The starting design is a nanobody that rests mainly on its CDR3 loop against a DUF4440 domain-containing protein from Pseudomonas. Every structure and outcome here is computed, and none comes from a binding measurement.

Target sequence: MSMQMKARIRELEARLHQREVQLDESILRALLAEGFVEFGASGQVWTKTDVITGLQNEAFVARTIHDFELRELAADIVLATYRCGSSSADGVVSFSLRSSIWRKHLDDWQMVFHQGTKIPSLL

Starting binder, numbered sequentially rather than by an antibody scheme: QVQLQESGGGLVQAGGSLRLSCAASGTDLIIKEMGWYRQAPGKEREFVAAIKRDGVIDYADSVKGRFTISRDNAKNTVYLQMNSLKPEDTAVYYCAVDVFNLRTMLDRLYWGQGTQVTVSS

Modelled complex:
């Protein structure tokens, strides 16, 4: 797996945190696989349709990616892991651990799974 | 921990040349691939060139024939020779290094702080 492909997957992960992408259903449908499932950091389960609908109706939360790492699990299947900072309106930053599974589809990548796990704020 | 030291940028007239360098340092480094990305104002960061430890090279189409990437494995240093520079090559150039962590079996990309390259007409 080339450095260019690893940089692309990080770029795609970052794009999913951008408000303009979160409000664009056509971009979300291209980035999320048909069987996409998310285990949210607060314990809820989101399907592809749930995520698309939810992002259009929820207030934006600014997020940052830290310690982004990758492992190729099989040909065209990649595990991405990172620590995610989430900023509230008052500037308080909370963190979660994130994992995503990306699968190559045609000439680009789709997210097939995402999980968040809250990190206690005592760090 | 990986630290990157970049050098070699500056101002040059169209048709001129510049050479960028990037040295990677740290303990217990396994560097798989080194390369360069660039970002012009208002544009997304784009791939320029990369070279693997075994010497396999990849270039963006826009720089083929004008830019040459090379690597000194003993010094963990990558070089980008940029010839026949054009105003559209004006950008901040970022060193990129792909490092393998033997403990976790994970790869991590490290980015330099960026080096300004300005090509005037």
């Amino acid at each position: 797996m080339s450095m260019q492909m690893k940089a692309r997957i990080r770029e795609l992960e970052a794009r999913l945190h951008q408000r303009e992408v979160q409000l664009d259903e056509s971009i979300l449908r291209a980035l999320l696989a048909e069987g996409f499932v998310e285990f949210g950091a607060s314990g809820q389960v989101w399907t592809k349709t749930d995520v698309i609908t939810g992002l259009q109706n929820e207030a934006f939360v600014a997020r940052t990616i830290h310690d982004f790492e990758l492992r190729e699990l099989a040909a065209d299947i990649v595990l991405a892991t990172y620590r995610c900072g989430s900023s509230s309106a008052d500037g308080v930053v909370s963190f979660s651990l994130r994992s995503s599974i990306w699968r190559k589809h045609l000439d680009d990548w789709q997210m097939v799974f995402h999980q968040g796990t809250k990190i206690p704020s005592l760090l | 921990q990986v630290q990157l030291q970049e050098s070699g940028g500056g101002l040059v007239q169209a048709g001129g040349s510049l050479r960028l360098s990037c040295a990677a340092s740290g303990t217990d480094l396994i560097i798989k691939e080194m390369g360069w990305y660039r970002q012009a104002p208002g544009k997304e960061r784009e791939f320029v060139a990369a070279i693997k430890r075994d010497g396999v090279i990849d270039y963006a189409d826009s720089v083929k024939g004008r830019f040459t990437i090379s690597r000194d494995n003993a010094k963990n240093t990558v070089y980008l020779q940029m010839n026949s520079l054009k105003p559209e090559d004006t950008a901040v150039y970022y060193c990129a290094v792909d490092v393998f962590n033997l403990r976790t079996m994970l790869d991590r990309l490290y980015w330099g702080q960026g080096t300004q390259v300005t090509v005037s007409s």

On a target helix, Met3 is surrounded by the binder's Glu33, Ala96, Asp98 and Leu109, while Lys6 forms salt bridges with the binder's Asp98 and Asp107. The neighbouring target residue Gln4 meets the binder's Phe47 and Asp58. Binder residues 106 to 108 lie along the target's stretch from Asp67 to Arg71, which runs from a loop into a strand.

The first round makes the change V97M in CDR3, where valine only grazes the target's Met3. How would binding shift? It would probably weaken sharply. No reliable bound arrangement emerges, perhaps because the longer side chain disturbs the base of the loop.

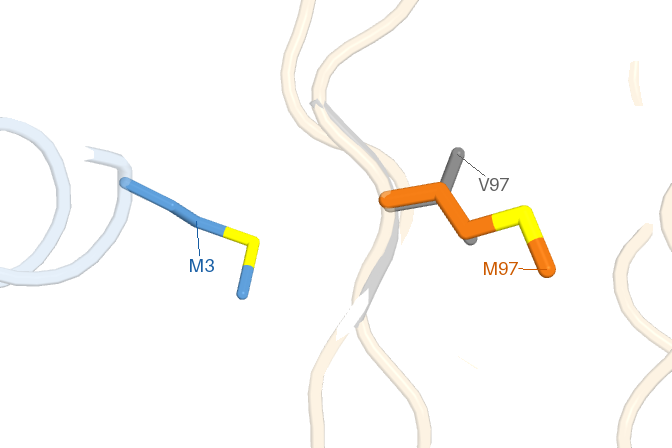
V97M is overlaid on the earlier pose near the target's Met3, with the old side chain gray, the new one orange and target residues blue. Throughout, dashed lines are the polar contacts of just the one model drawn; a bond that most other predictions lack is treated as absent in the text.

The binder's Leu109, in CDR3, lies against the target's Met3, Lys6 and Ala7. Does L109I reduce affinity? Yes, predicted affinity falls steeply, and the binder has no convincing placement. Isoleucine branches closer to the backbone, which this version of the loop may accommodate poorly.

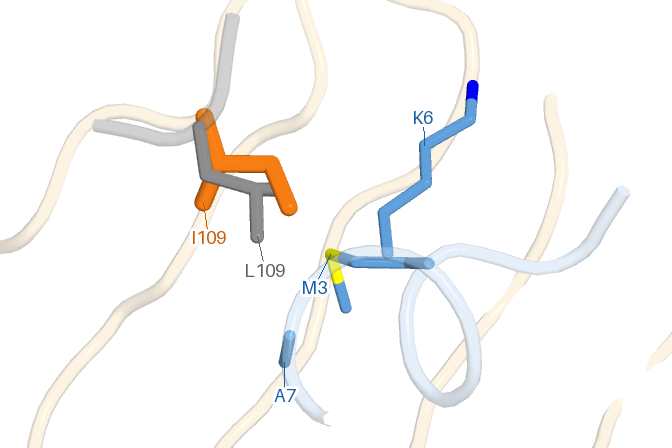
L109I is overlaid on the earlier pose beside the target's Met3, Lys6 and Ala7.

Also in CDR3, Leu106 rests on the target's Glu69 and Arg71. How should we characterise the outcome of L106F? Predicted binding improves. Phenylalanine keeps both partners and adds the target's Leu70, Leu79 and Thr81, so its broad ring probably covers strand surface that leucine leaves open. This becomes the running best.

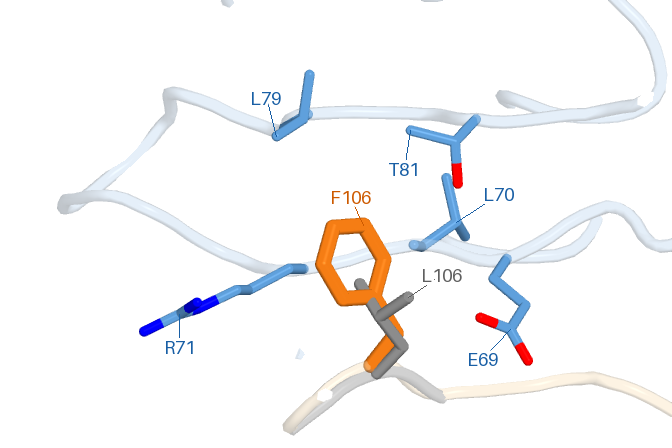
L106F is shown with the target's Glu69, Leu70, Arg71, Leu79 and Thr81.

The binder's Asp58, in CDR2, hydrogen bonds to the target's Gln4, and Phe106 covers the strand patch. Is D58M+F106Y a stronger or weaker binder than the running best? Weaker, by prediction. Methionine only brushes Gln4, while tyrosine keeps the ring's partners. The lost hydrogen bond or the added hydroxyl could be responsible, and neither change is kept.

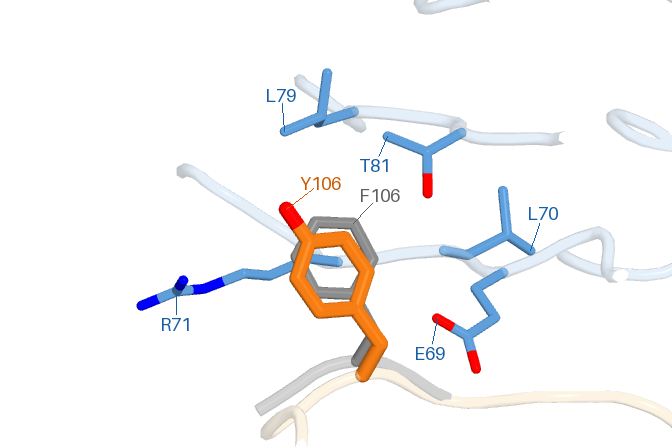
F106Y is shown with the target's Glu69, Leu70, Arg71, Leu79 and Thr81.

In CDR3, Met105 hardly reaches the target's Arg71. The binder's Asp107 lies against the target's Lys6, forms a salt bridge with it, and bonds backbone to backbone with Leu70. What would M105G+D107S do to binding? It would probably strengthen it. Serine hydrogen bonds to Lys6 and preserves the backbone link, while glycine skims Leu70 and Arg71. Smaller residues may let the loop settle more comfortably, though we cannot credit either alone. Both join the running best.

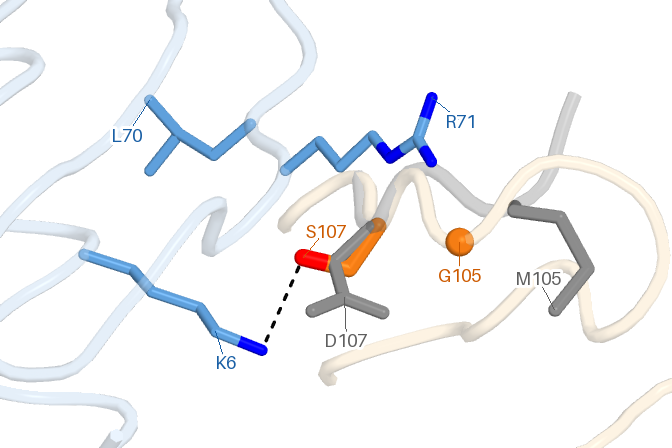
M105G+D107S is shown with the target's Lys6, Leu70 and Arg71.

The binder's Arg108, in CDR3, forms a salt bridge with the target's Asp67 and leans on Glu69. Does R108D lower affinity? Yes, affinity is predicted to drop greatly, with no dependable pose. Aspartate removes the positive charge and would likely be repelled by these acidic neighbours.

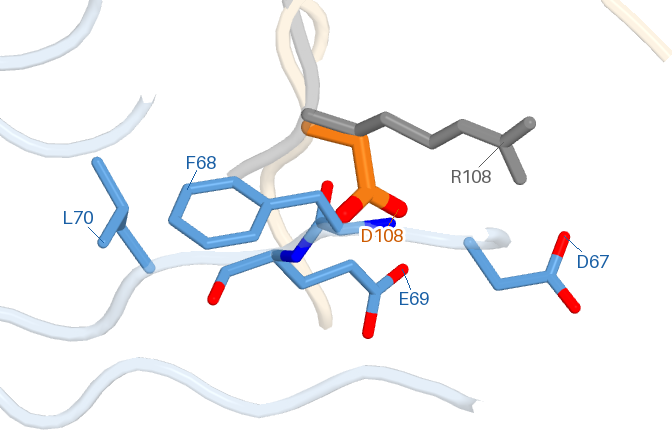
R108D is overlaid on the earlier pose near the target's Asp67, Phe68, Glu69 and Leu70.

Take the same arginine, still paired with the target's Asp67. How would you describe the effect of R108W? Predicted binding is badly impaired, and the placement is again uncertain. Tryptophan offers bulk without charge, so the two substitutions together suggest that the salt bridge matters. Arginine stays.

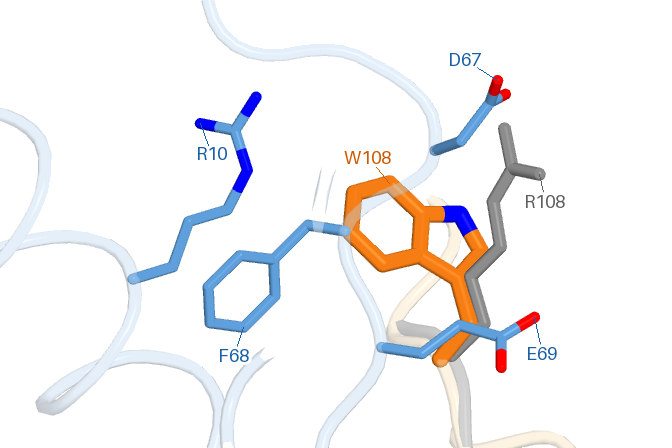
R108W is shown with the target's Arg10, Asp67, Phe68 and Glu69.

Gly35, in the binder's CDR1, makes only glancing contact with the target's Met3. Is the G35E variant stronger or weaker than the running best? It is expected to bind far more weakly, and no trustworthy complex forms. A charged side chain may find neither room nor a partner beside the greasy methionine.

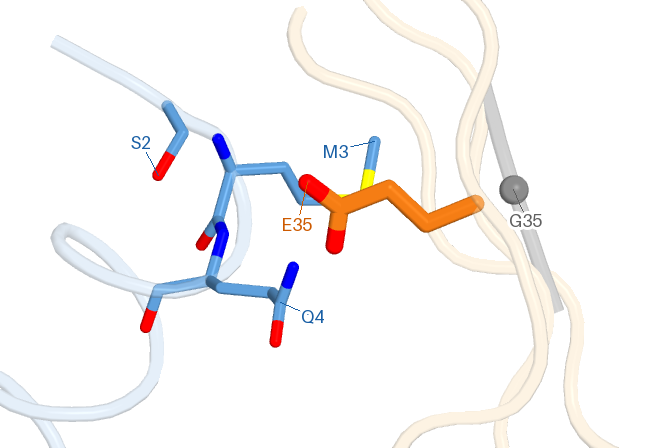
G35E is overlaid on the earlier pose near the target's Ser2, Met3 and Gln4.

The binder's Phe106 spans the strands, and Ser107 hydrogen bonds to the target's Lys6 and Leu70. How would binding move with F106I+S107V? It would likely weaken greatly, leaving no settled pose. The pair removes both the ring and the hydroxyl and puts two branched side chains in a row, any of which could hurt.

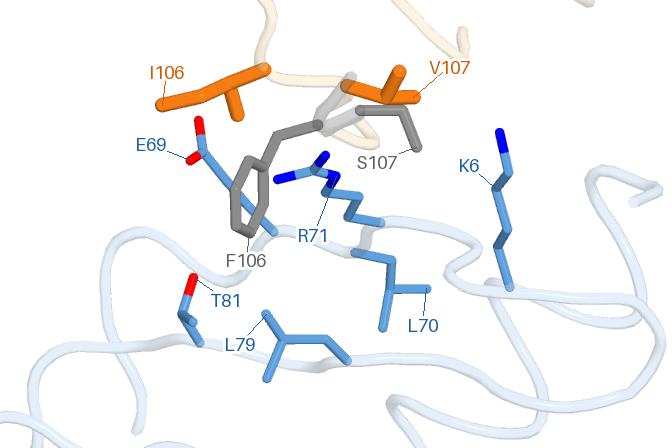
F106I+S107V is overlaid on the earlier pose with the target's Lys6, Glu69, Leu70, Arg71, Leu79 and Thr81.

The binder's Asp58 and Ser107 offer side-chain hydrogen bonds to the target's Gln4 and Lys6, respectively. Does D58P+S107A cost affinity? Yes, the computed loss is large. Proline has no lasting target contact, and alanine keeps the Leu70 backbone link but merely rests against Lys6. The binder's Arg108 gains a salt bridge with the target's Glu69, while its Ala96 loses Met3. The missing hydrogen bonds or proline's rigidity may outweigh that gain.

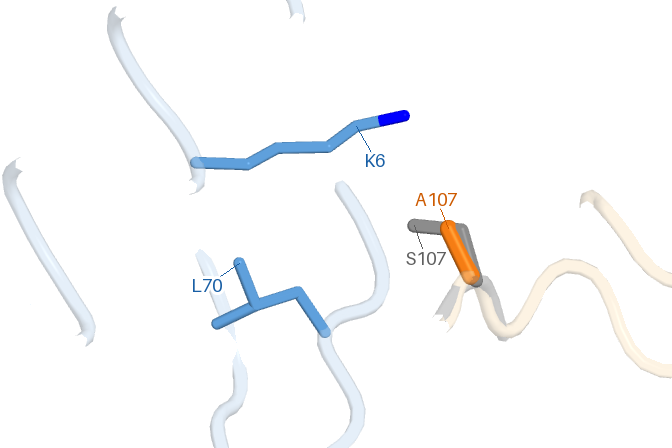
S107A is shown with the target's Lys6 and Leu70.

Glu33, in the binder's CDR1, lies against the target's Met3 and hydrogen bonds to its backbone. What is the outcome of E33M? Modelled binding is severely impaired, with no credible docking arrangement. Methionine has similar reach but lacks the carboxylate, which probably anchors the start of the target helix.

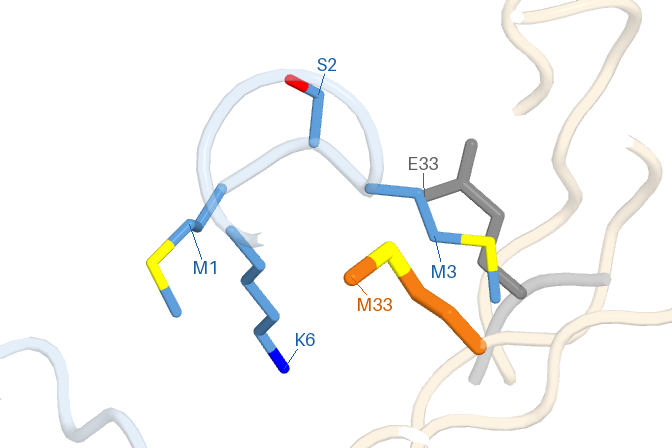
E33M is shown with the target's Met1, Ser2, Met3 and Lys6.

In CDR3, Val97 grazes the target's Met3, and the backbone of Thr104 hydrogen bonds to the target's Arg71. Is V97A+T104I stronger or weaker than the running best? Far weaker in the prediction, and its position is unresolved. Both variants that replace Val97 fare poorly, which may point to a structural role, but here isoleucine could equally be at fault.

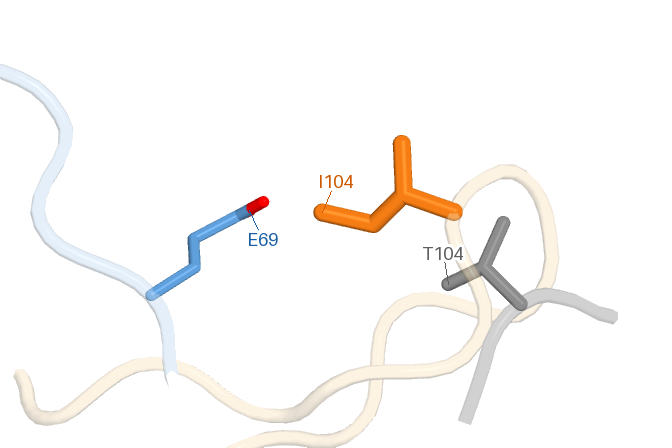
T104I is overlaid on the earlier pose near the target's Glu69.

The binder's Leu102, in CDR3, has no consistent target contact, and Leu109 now touches the target's Met3 and Ala7. How would binding respond to L102P+L109I? It would probably strengthen. Proline stays off the target, while isoleucine reaches Lys6 as well as Met3 and Ala7. Recall that L109I alone did very poorly in the starting design. Proline, or the intervening changes at 105 to 107, may shape a loop that suits it. The pair is carried into the running best.

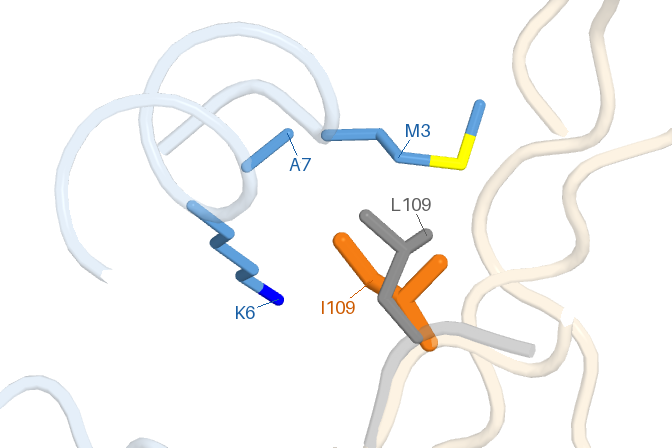
L109I is shown with the target's Met3, Lys6 and Ala7.

The binder's Phe106 still covers the target's Glu69, Leu70, Arg71, Leu79 and Thr81. Does F106L reduce affinity? Yes, predicted affinity decreases. Leucine retains only Glu69 and Arg71, mirroring the third round and supporting the idea that the ring's wider coverage helps. Phenylalanine stays.

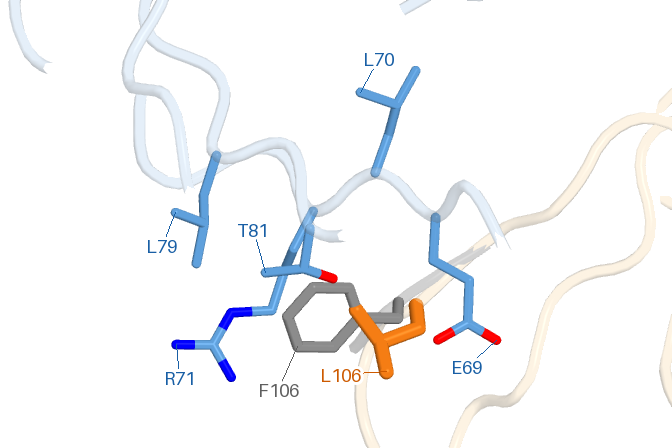
F106L is shown with the target's Glu69, Leu70, Arg71, Leu79 and Thr81.

Asp28 and Leu29, in the binder's CDR1, have no regular contact with the target. How should we characterise D28T+L29G? Predicted binding is essentially unchanged. The new residues also stay clear of the target, which probably explains the tolerance, and the running best stands.

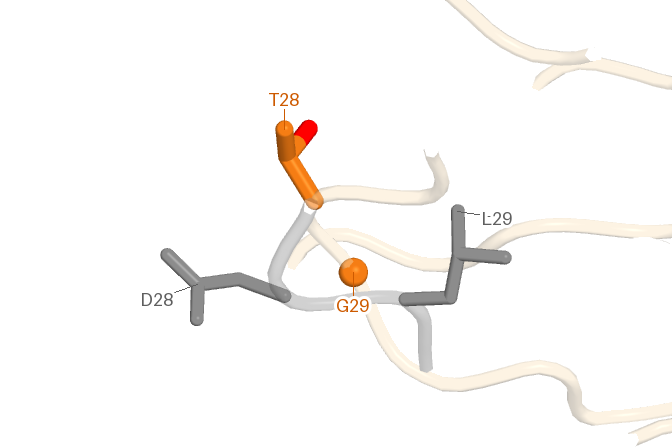
D28T+L29G is shown with the old binder overlaid on the new pose and no target residue near enough to draw.

The binder's Asp54 in CDR2 and Arg103 in CDR3 likewise lack lasting target contacts. Is D54G+R103V stronger or weaker than the running best? Much weaker, according to the prediction. Neither replacement engages the target. Elsewhere, the binder's Tyr37 gains a hydrogen bond to the backbone of the target's Gln4, and its Asp98 stops nestling against Lys6. These shifts do not clearly explain so large a loss.

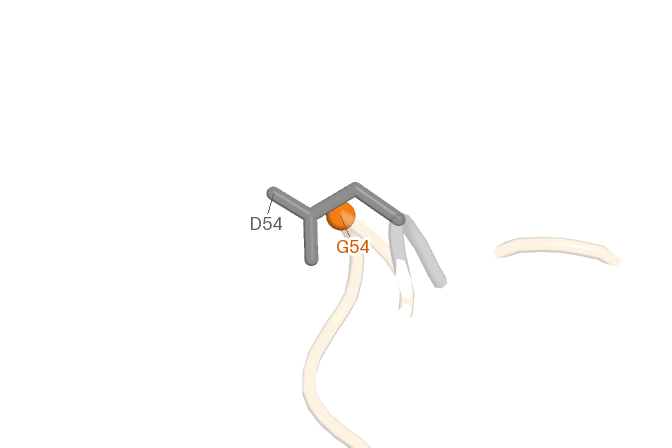
D54G is shown with no target residue near enough to draw.

The best design overall carries L102P+M105G+L106F+D107S+L109I. It is predicted to bind far better than the start, with a confidently modelled interface.

Final binder: QVQLQESGGGLVQAGGSLRLSCAASGTDLIIKEMGWYRQAPGKEREFVAAIKRDGVIDYADSVKGRFTISRDNAKNTVYLQMNSLKPEDTAVYYCAVDVFNPRTGFSRIYWGQGTQVTVSS

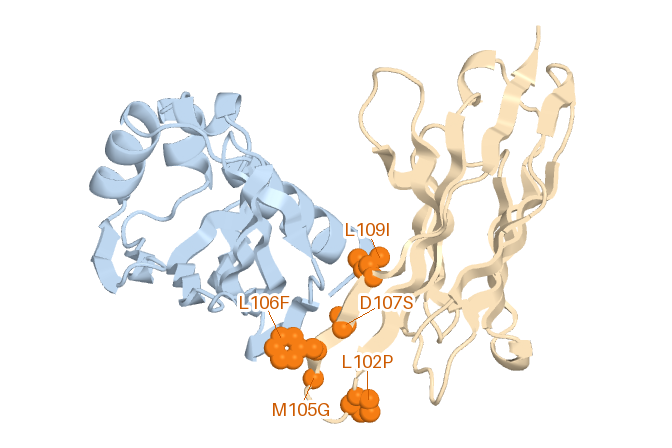
The whole final complex has the target in pale blue, the binder in pale orange and the side chains that differ from the start as orange spheres.

What, then, does this target want? At its helix, the predictions favor Glu33 holding the backbone of Met3, Asp98 pairing with Lys6, and Phe47 resting on Gln4. They favor nonpolar cover for Met3 from binder positions 96 and 109, with isoleucine at 109 succeeding only in the altered loop that includes Pro102.

Along the target's strands and adjoining loop, they favor phenylalanine at binder position 106, arginine at 108 facing Asp67, and backbone hydrogen bonds from 104 and 107 to Arg71 and Leu70. A small, polar serine at 107 does well alongside Gly105.

The predictions argue against shrinking the ring at 106, removing the charge at 33 or 108, replacing Gly35 with an acid, or lengthening Val97. They also counsel care away from the interface, since changing binder residues 28 and 29 is tolerated while changing 54 and 103 together is costly.